Tuning an antibody Fv against KhpA

The starting design is an antibody Fv modelled against the RNA-binding protein KhpA, with loops from both VH and VL resting on a patch of strands, helices and loops. All structures and outcomes here are computed, and none has been confirmed by experiment.

Target: MKSLVEHIAKALVDEPDEVLVTEQQEGDTLSITLYVHPSDVGKVIGKQGRTAKAMRSLVYAAAVPEHKRVRLDIVD

Starting design: VH: QVQLVQSGAEVKKPGSSVKVSCKASGYTFINSSISWVRQAPGQGLEYLGYILLRSGSTNYNDKFKGRVTITADKSTSTAYMELSSLRSEDTAVYYCARRDRHDLEGAFDVWGQGTMVTVSS VL: DVVMTQSPLSLPVTLGQPASISCRSSQSLEYDFYPIQLYWFQQRPGQSPRRLIYKVSNRASGVPDRFSGSGSGTDFTLKISRVEAEDVGVYYCMQNLHGRATFGQGTKLEIK

Computed backbone of the complex, before any changes:
Amino acid sequence: MKSLVEHIAKALVDEPDEVLVTEQQEGDTLSITLYVHPSDVGKVIGKQGRTAKAMRSLVYAAAVPEHKRVRLDIVD
Amino acid sequence: QVQLVQSGAEVKKPGSSVKVSCKASGYTFINSSISWVRQAPGQGLEYLGYILLRSGSTNYNDKFKGRVTITADKSTSTAYMELSSLRSEDTAVYYCARRDRHDLEGAFDVWGQGTMVTVSS
Amino acid sequence: DVVMTQSPLSLPVTLGQPASISCRSSQSLEYDFYPIQLYWFQQRPGQSPRRLIYKVSNRASGVPDRFSGSGSGTDFTLKISRVEAEDVGVYYCMQNLHGRATFGQGTKLEIK
Repeated sequence: MKSLVEHIAKALVDEPDEVLVTEQQEGDTLSITLYVHPSDVGKVIGKQGRTAKAMRSLVYAAAVPEHKRVRLDIVD
Repeated sequence: QVQLVQSGAEVKKPGSSVKVSCKASGYTFINSSISWVRQAPGQGLEYLGYILLRSGSTNYNDKFKGRVTITADKSTSTAYMELSSLRSEDTAVYYCARRDRHDLEGAFDVWGQGTMVTVSS
Repeated sequence: DVVMTQSPLSLPVTLGQPASISCRSSQSLEYDFYPIQLYWFQQRPGQSPRRLIYKVSNRASGVPDRFSGSGSGTDFTLKISRVEAEDVGVYYCMQNLHGRATFGQGTKLEIK
């Protein structure tokens, strides 16, 4: 999951070298934290959160056999 | 032990410049940002700007944009804040504070001890 | 820039009694997927600021559990359940949306 999110985020941002992804299992939840440059926060969230929602949905679809929930947080 | 150690107090004349240093230790400097905040005597906290240490990207409070310059030296793990065209109202304690971008707690978890800058004619 | 407004600015409290400090932002700090960048700091007399609360409600390491933070949107609160003598100082809220920090005016807490 980490590499999927990292690949997508690096394609969206102006500062790809500031992209870092961590993942952690918290009970039944896969927690993904996406770190980006402050100026790139809007690029990964997208208008009305649409880009971040799409990213979470892709992670969920890939993780369903192993995890029941996915949480995505964006941090600058 | 994570520390930010600032340069000593300064007395300056109006119209001159001051450069305050902030030396970091006990963590990976490049994975952080350093912000500068000042406090005039008896007053509140006022943000000046930041630098991201990996990219060198800076951002400044518009109030100070023409007069403040923030730089860093990665080889010495030291950030600098320079304020030019000093006025008496710039008399304040100047703080550096960090954000370690690898933890989830966010901004200003560690502060320097402060540097008193006095501007008097 | 986002303006942060604290109230009260002066807060005399009897030892052992609760205290509450309000902080209001000029715009919502809530964004989906992006943790609210709202922080509380304590500055004891003659000291550097110390982070008390990060991201609305999380206590920093070493902060007693009598301190709590809450809020959403534009309205945030710091509470001290039972004020102790060591709590004397000035309390600041701060927002850090997109890295451009702004502070409230400060609330001076005193024991009366």

Residues are numbered sequentially along each chain, not by an antibody scheme. In VH, Leu52 and Ser57 of CDR-H2 meet the target's His37. From CDR-H3, Arg99 and Arg101 form salt bridges with target Asp76 and Glu18 respectively, while His102 and Leu104 lie on the strands. In VL, Phe33 of CDR-L1 nestles between a helix and a strand, with Tyr34 and Pro35 also in contact, and His98 of CDR-L3 rests on target Val41. Each round makes one change to the best design so far, called the baseline.

Round 1 puts threonine in place of VH Leu104, and the change is predicted to be harmless, though it earns no place in the baseline. Leucine covers target Thr33 and Tyr35, while the shorter threonine reaches only Thr33. VH Arg101 also picks up a hydrogen bond to the backbone of target Glu18.

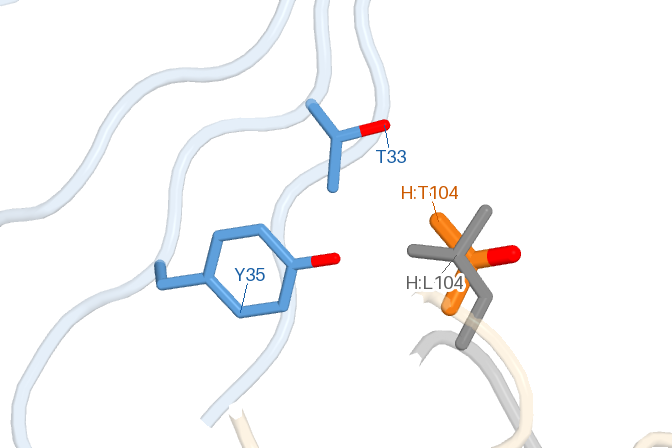
Threonine (orange) in place of VH Leu104 (gray), with target Thr33 and Tyr35 in blue. The close-ups each come from a single predicted structure, whose polar contacts are dashed; the text goes by what most predictions agree on, which may be fewer bonds.

In round 2, isoleucine in place of VH His102 underperforms in silico and is dropped. The histidine ring lies against Leu20 on a target strand, whereas the isoleucine cannot be placed reliably. A hydrophobic side chain would seem a reasonable partner for leucine, so the cause of the loss is unclear.

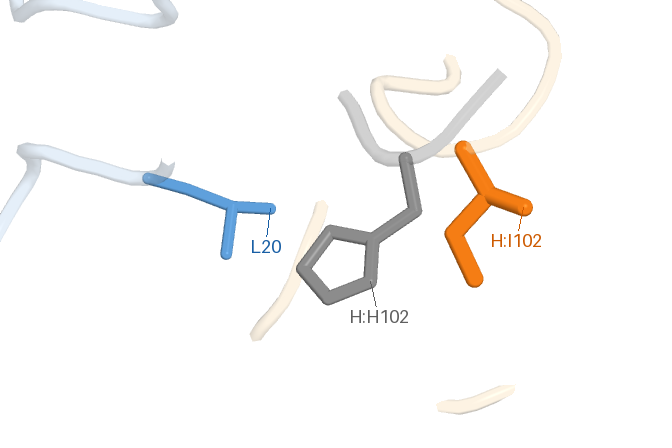
Isoleucine in place of VH His102, laid onto the earlier design's pose beside target Leu20.

Round 3 tries lysine in place of VH Arg99, for a predicted gain. Both residues form a salt bridge with target Asp76 and a hydrogen bond to its backbone. Lysine gives up arginine's packing against that residue, and VH His102 loses touch with target Leu20. The compact amine may suit the site better than a broad guanidinium group, although no new contact accounts for the gain. Lys99 joins the baseline.

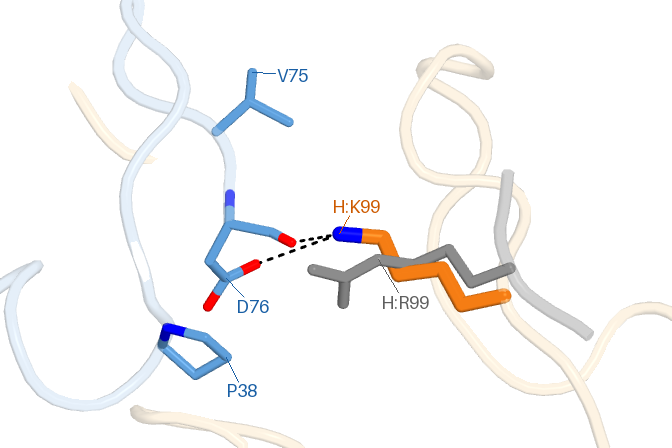
Lysine in place of VH Arg99, with target Pro38, Val75 and Asp76.

With isoleucine in place of VH Leu53, round 4 comes out about level in silico. Neither side chain makes a lasting contact with the target from this CDR-H2 position, so moving the branch point probably matters little to the interface. Leucine stays.

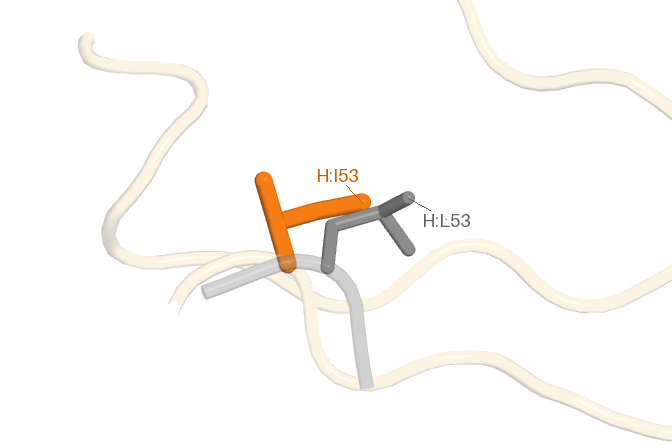
Isoleucine in place of VH Leu53, with no target residue close enough to draw.

Round 5 brings threonine in place of VH Ser55, which is expected to hurt. In the current baseline, this CDR-H2 serine sits against target Glu18 and hydrogen-bonds to it, and threonine does the same. The differences lie elsewhere. VL Phe33 loses its packing with target Leu72 and Ile74, along with its backbone hydrogen bond to Ile74. Meanwhile VH His102 meets target Tyr35, and VL Tyr31 meets target Val41 and Gly42. The added methyl may shift the whole Fv at the expense of the Phe33 site. Serine is kept.

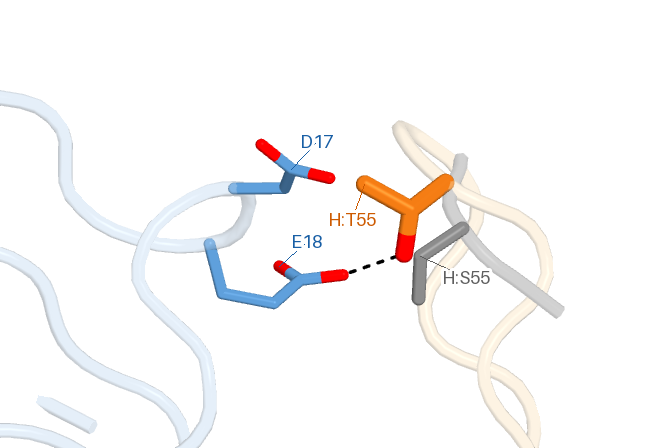
Threonine in place of VH Ser55, next to target Asp17 and Glu18.

Aspartate in place of VH Arg101, in round 6, gives a large predicted loss. Arginine pairs with target Glu18 and donates a hydrogen bond to the backbone of Val36, while aspartate has no well-defined position in the model. Being short and negative, it probably cannot replace either interaction and may be repelled by Glu18. The baseline keeps its arginine.

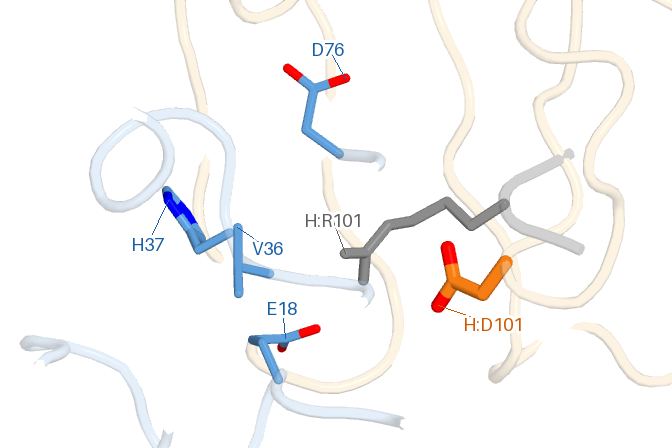
Aspartate in place of VH Arg101, with target Glu18, Val36, His37 and Asp76.

Round 7 puts isoleucine in place of VH Leu104 and makes little predicted difference. Leucine's packing against target Thr33 and Tyr35 dwindles to a graze of Tyr35. Together with the threonine result, this suggests that close packing here contributes little. Leucine remains.

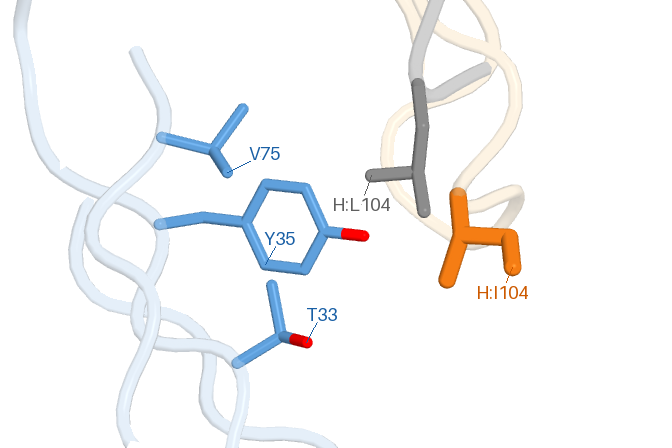
Isoleucine in place of VH Leu104, near target Thr33, Tyr35 and Val75.

In round 8, phenylalanine in place of VL His98 outperforms the baseline in silico. Both rings rest on Val41 in a target helix, but phenylalanine is larger and nonpolar, which plausibly makes it a better match for valine's methyl groups. VL Phe33 also gains a contact with target Gly49. Phe98 is carried forward alongside VH Lys99.

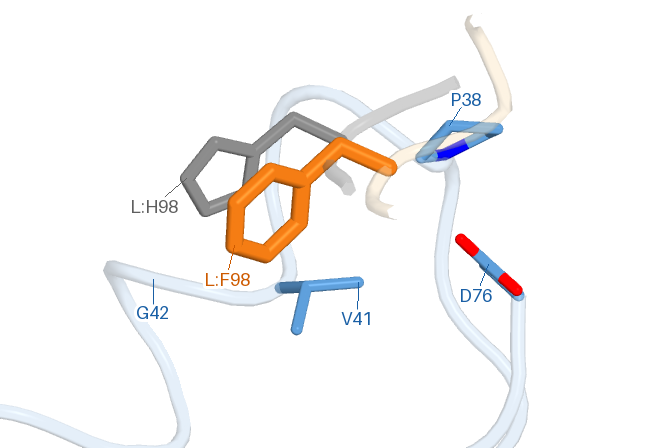
Phenylalanine in place of VL His98, with target Pro38, Val41, Gly42 and Asp76.

Round 9 tries asparagine in place of VH Leu52, a change predicted to be harmful. Leucine lies against target Glu18 and His37 in this baseline. Asparagine makes a hydrogen bond to Glu18 but loses the packing. Since an amide must give up bonds to water to form such a link, the trade is probably a poor one. The change is set aside.

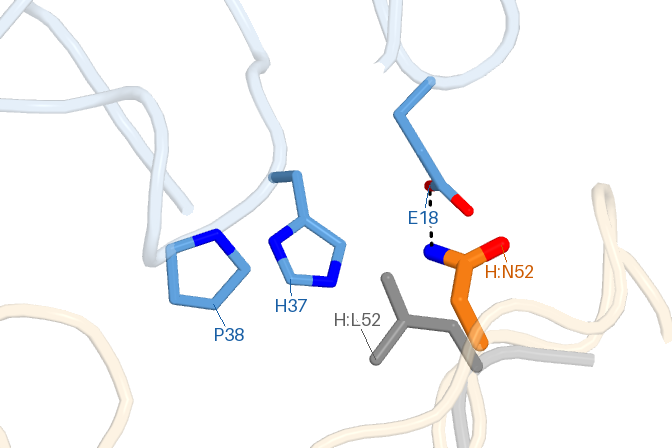
Asparagine in place of VH Leu52, beside target Glu18, His37 and Pro38.

Alanine in place of VH His102 is expected neither to help nor to hurt in round 10. Removing the ring removes the contact with target Leu20, which is present again in this baseline. VH Arg101 and Leu104 both gain packing against target Tyr35, perhaps making up the difference. Histidine stays.

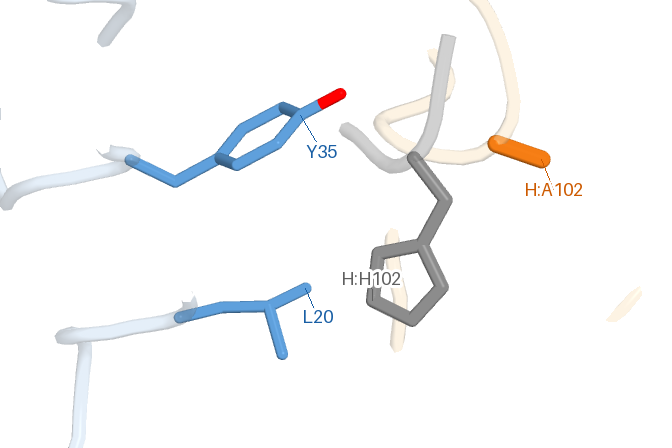
Alanine in place of VH His102, with target Leu20 and Tyr35.

Round 11 puts serine in place of VL Asn96, with a neutral predicted result. Either residue only brushes target Asp76 from CDR-L3. VL Pro35 gains a contact with target Val75, and the backbone of VL Gly99 forms a hydrogen bond to Asp76, but these additions bring no clear advantage and the baseline stands.

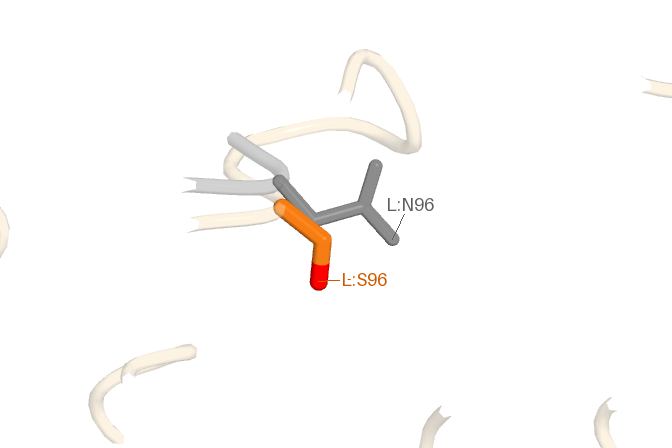
Serine in place of VL Asn96, with no target residue near enough to show.

Round 12 returns to isoleucine in place of VH His102, and on this baseline it is predicted to be harmless. The contact with target Leu20 gives way to a light touch on Tyr35, against which VH Leu104 now settles too. The loss in round 2 therefore seems to reflect that earlier design, or its uncertain model, more than any need for histidine. The change is not adopted.

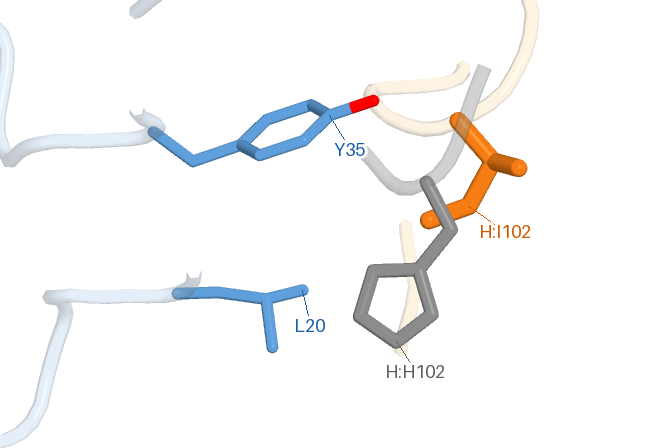
Isoleucine in place of VH His102, near target Leu20 and Tyr35.

In round 13, valine in place of VH His102 performs much like the baseline in silico. It too leaves target Leu20 and just skims Tyr35. VH Arg101 and Leu104 close in on Tyr35, and Leu104 also reaches target Val75. Neighbouring residues again appear able to compensate, and histidine is retained.

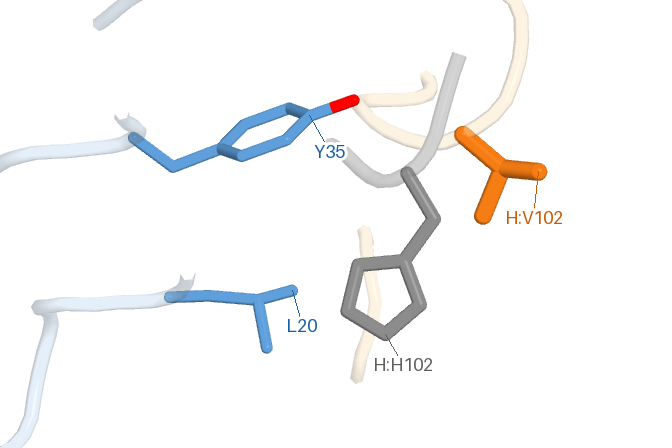
Valine in place of VH His102, with target Leu20 and Tyr35.

Round 14 brings phenylalanine in place of VL Lys55, which is expected to help. This CDR-L2 lysine makes only glancing contact with target Val75, and phenylalanine has no consistent contact at all, so the contacts do not explain the gain. Removing a charge near a nonpolar surface, or steadying nearby loops, might contribute. Phe55 enters the baseline.

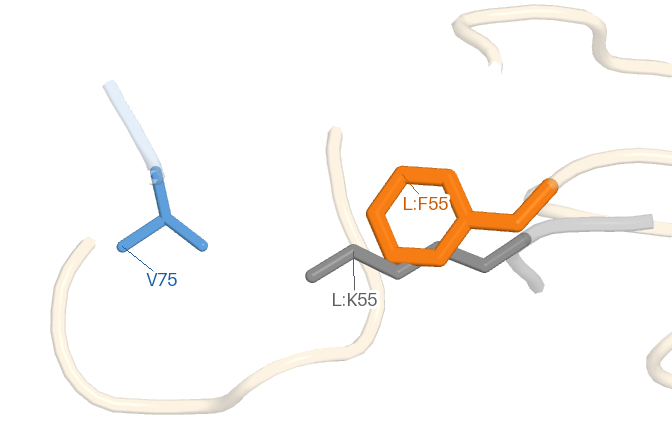
Phenylalanine in place of VL Lys55, near target Val75.

Round 15 retries serine in place of VL Asn96, and the prediction again shows little difference. Neither residue holds a contact with the target on this baseline, which fits a peripheral role for the side chain. Asparagine stays.

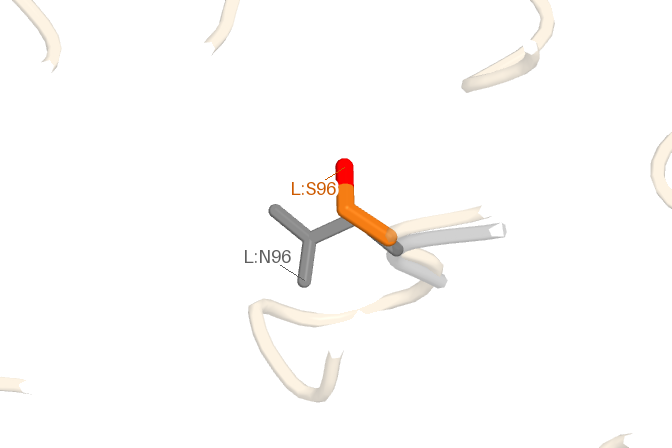
Serine in place of VL Asn96, with no target residue within drawing range.

The best design overall is the one from round 14, with lysine in place of VH Arg99, phenylalanine in place of VL His98 and phenylalanine in place of VL Lys55. It far outperforms the starting design in silico, and its interface is modelled with confidence.

Final design: VH: QVQLVQSGAEVKKPGSSVKVSCKASGYTFINSSISWVRQAPGQGLEYLGYILLRSGSTNYNDKFKGRVTITADKSTSTAYMELSSLRSEDTAVYYCARKDRHDLEGAFDVWGQGTMVTVSS VL: DVVMTQSPLSLPVTLGQPASISCRSSQSLEYDFYPIQLYWFQQRPGQSPRRLIYFVSNRASGVPDRFSGSGSGTDFTLKISRVEAEDVGVYYCMQNLFGRATFGQGTKLEIK

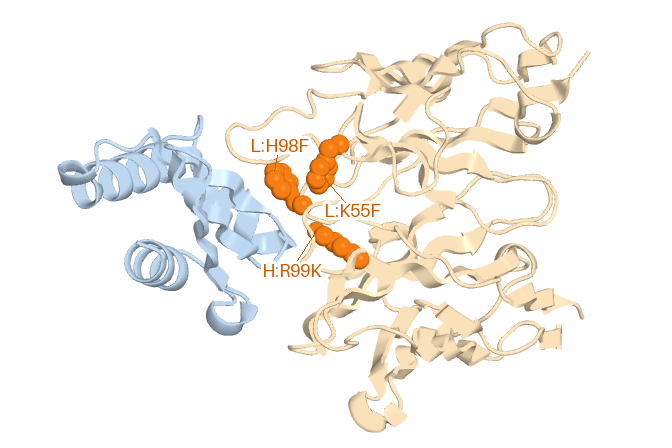
The whole final complex, with the target in pale blue, the binder in pale orange and the side chains that differ from the start as orange spheres.

Against KhpA, the predictions favor positive charges facing the target's acidic residues. VH Arg101 pairs with target Glu18, and reversing its charge brings the largest predicted loss. At VH position 99, lysine is preferred to arginine as the partner for target Asp76.

Around those charges, the models favor nonpolar and aromatic packing. VH Leu52 covers target Glu18 and His37, to which VH Ser55 and Ser57 respectively make hydrogen bonds, and VH Tyr50 rests on target Pro38. VL Phe98 and Tyr34 share target Val41, with the tyrosine also touching Ile45 and hydrogen-bonding to Asp76. VL Phe33 fits among target Ala52, Lys53, Arg56, Leu72 and Ile74, and pairs its backbone with that of Ile74. Neither Phe33 nor Tyr34 is varied, so their importance is inferred from the models. Just outside the interface, phenylalanine is favored over lysine at VL position 55, for reasons that remain uncertain.

The predictions leave more freedom at VH positions 53 and 104, at VL position 96 and, on the later baseline, at VH position 102. They argue against an acidic residue at VH position 101, against trading the packing of VH Leu52 for a polar amide, and against enlarging VH Ser55 to threonine, even though its own contacts survive.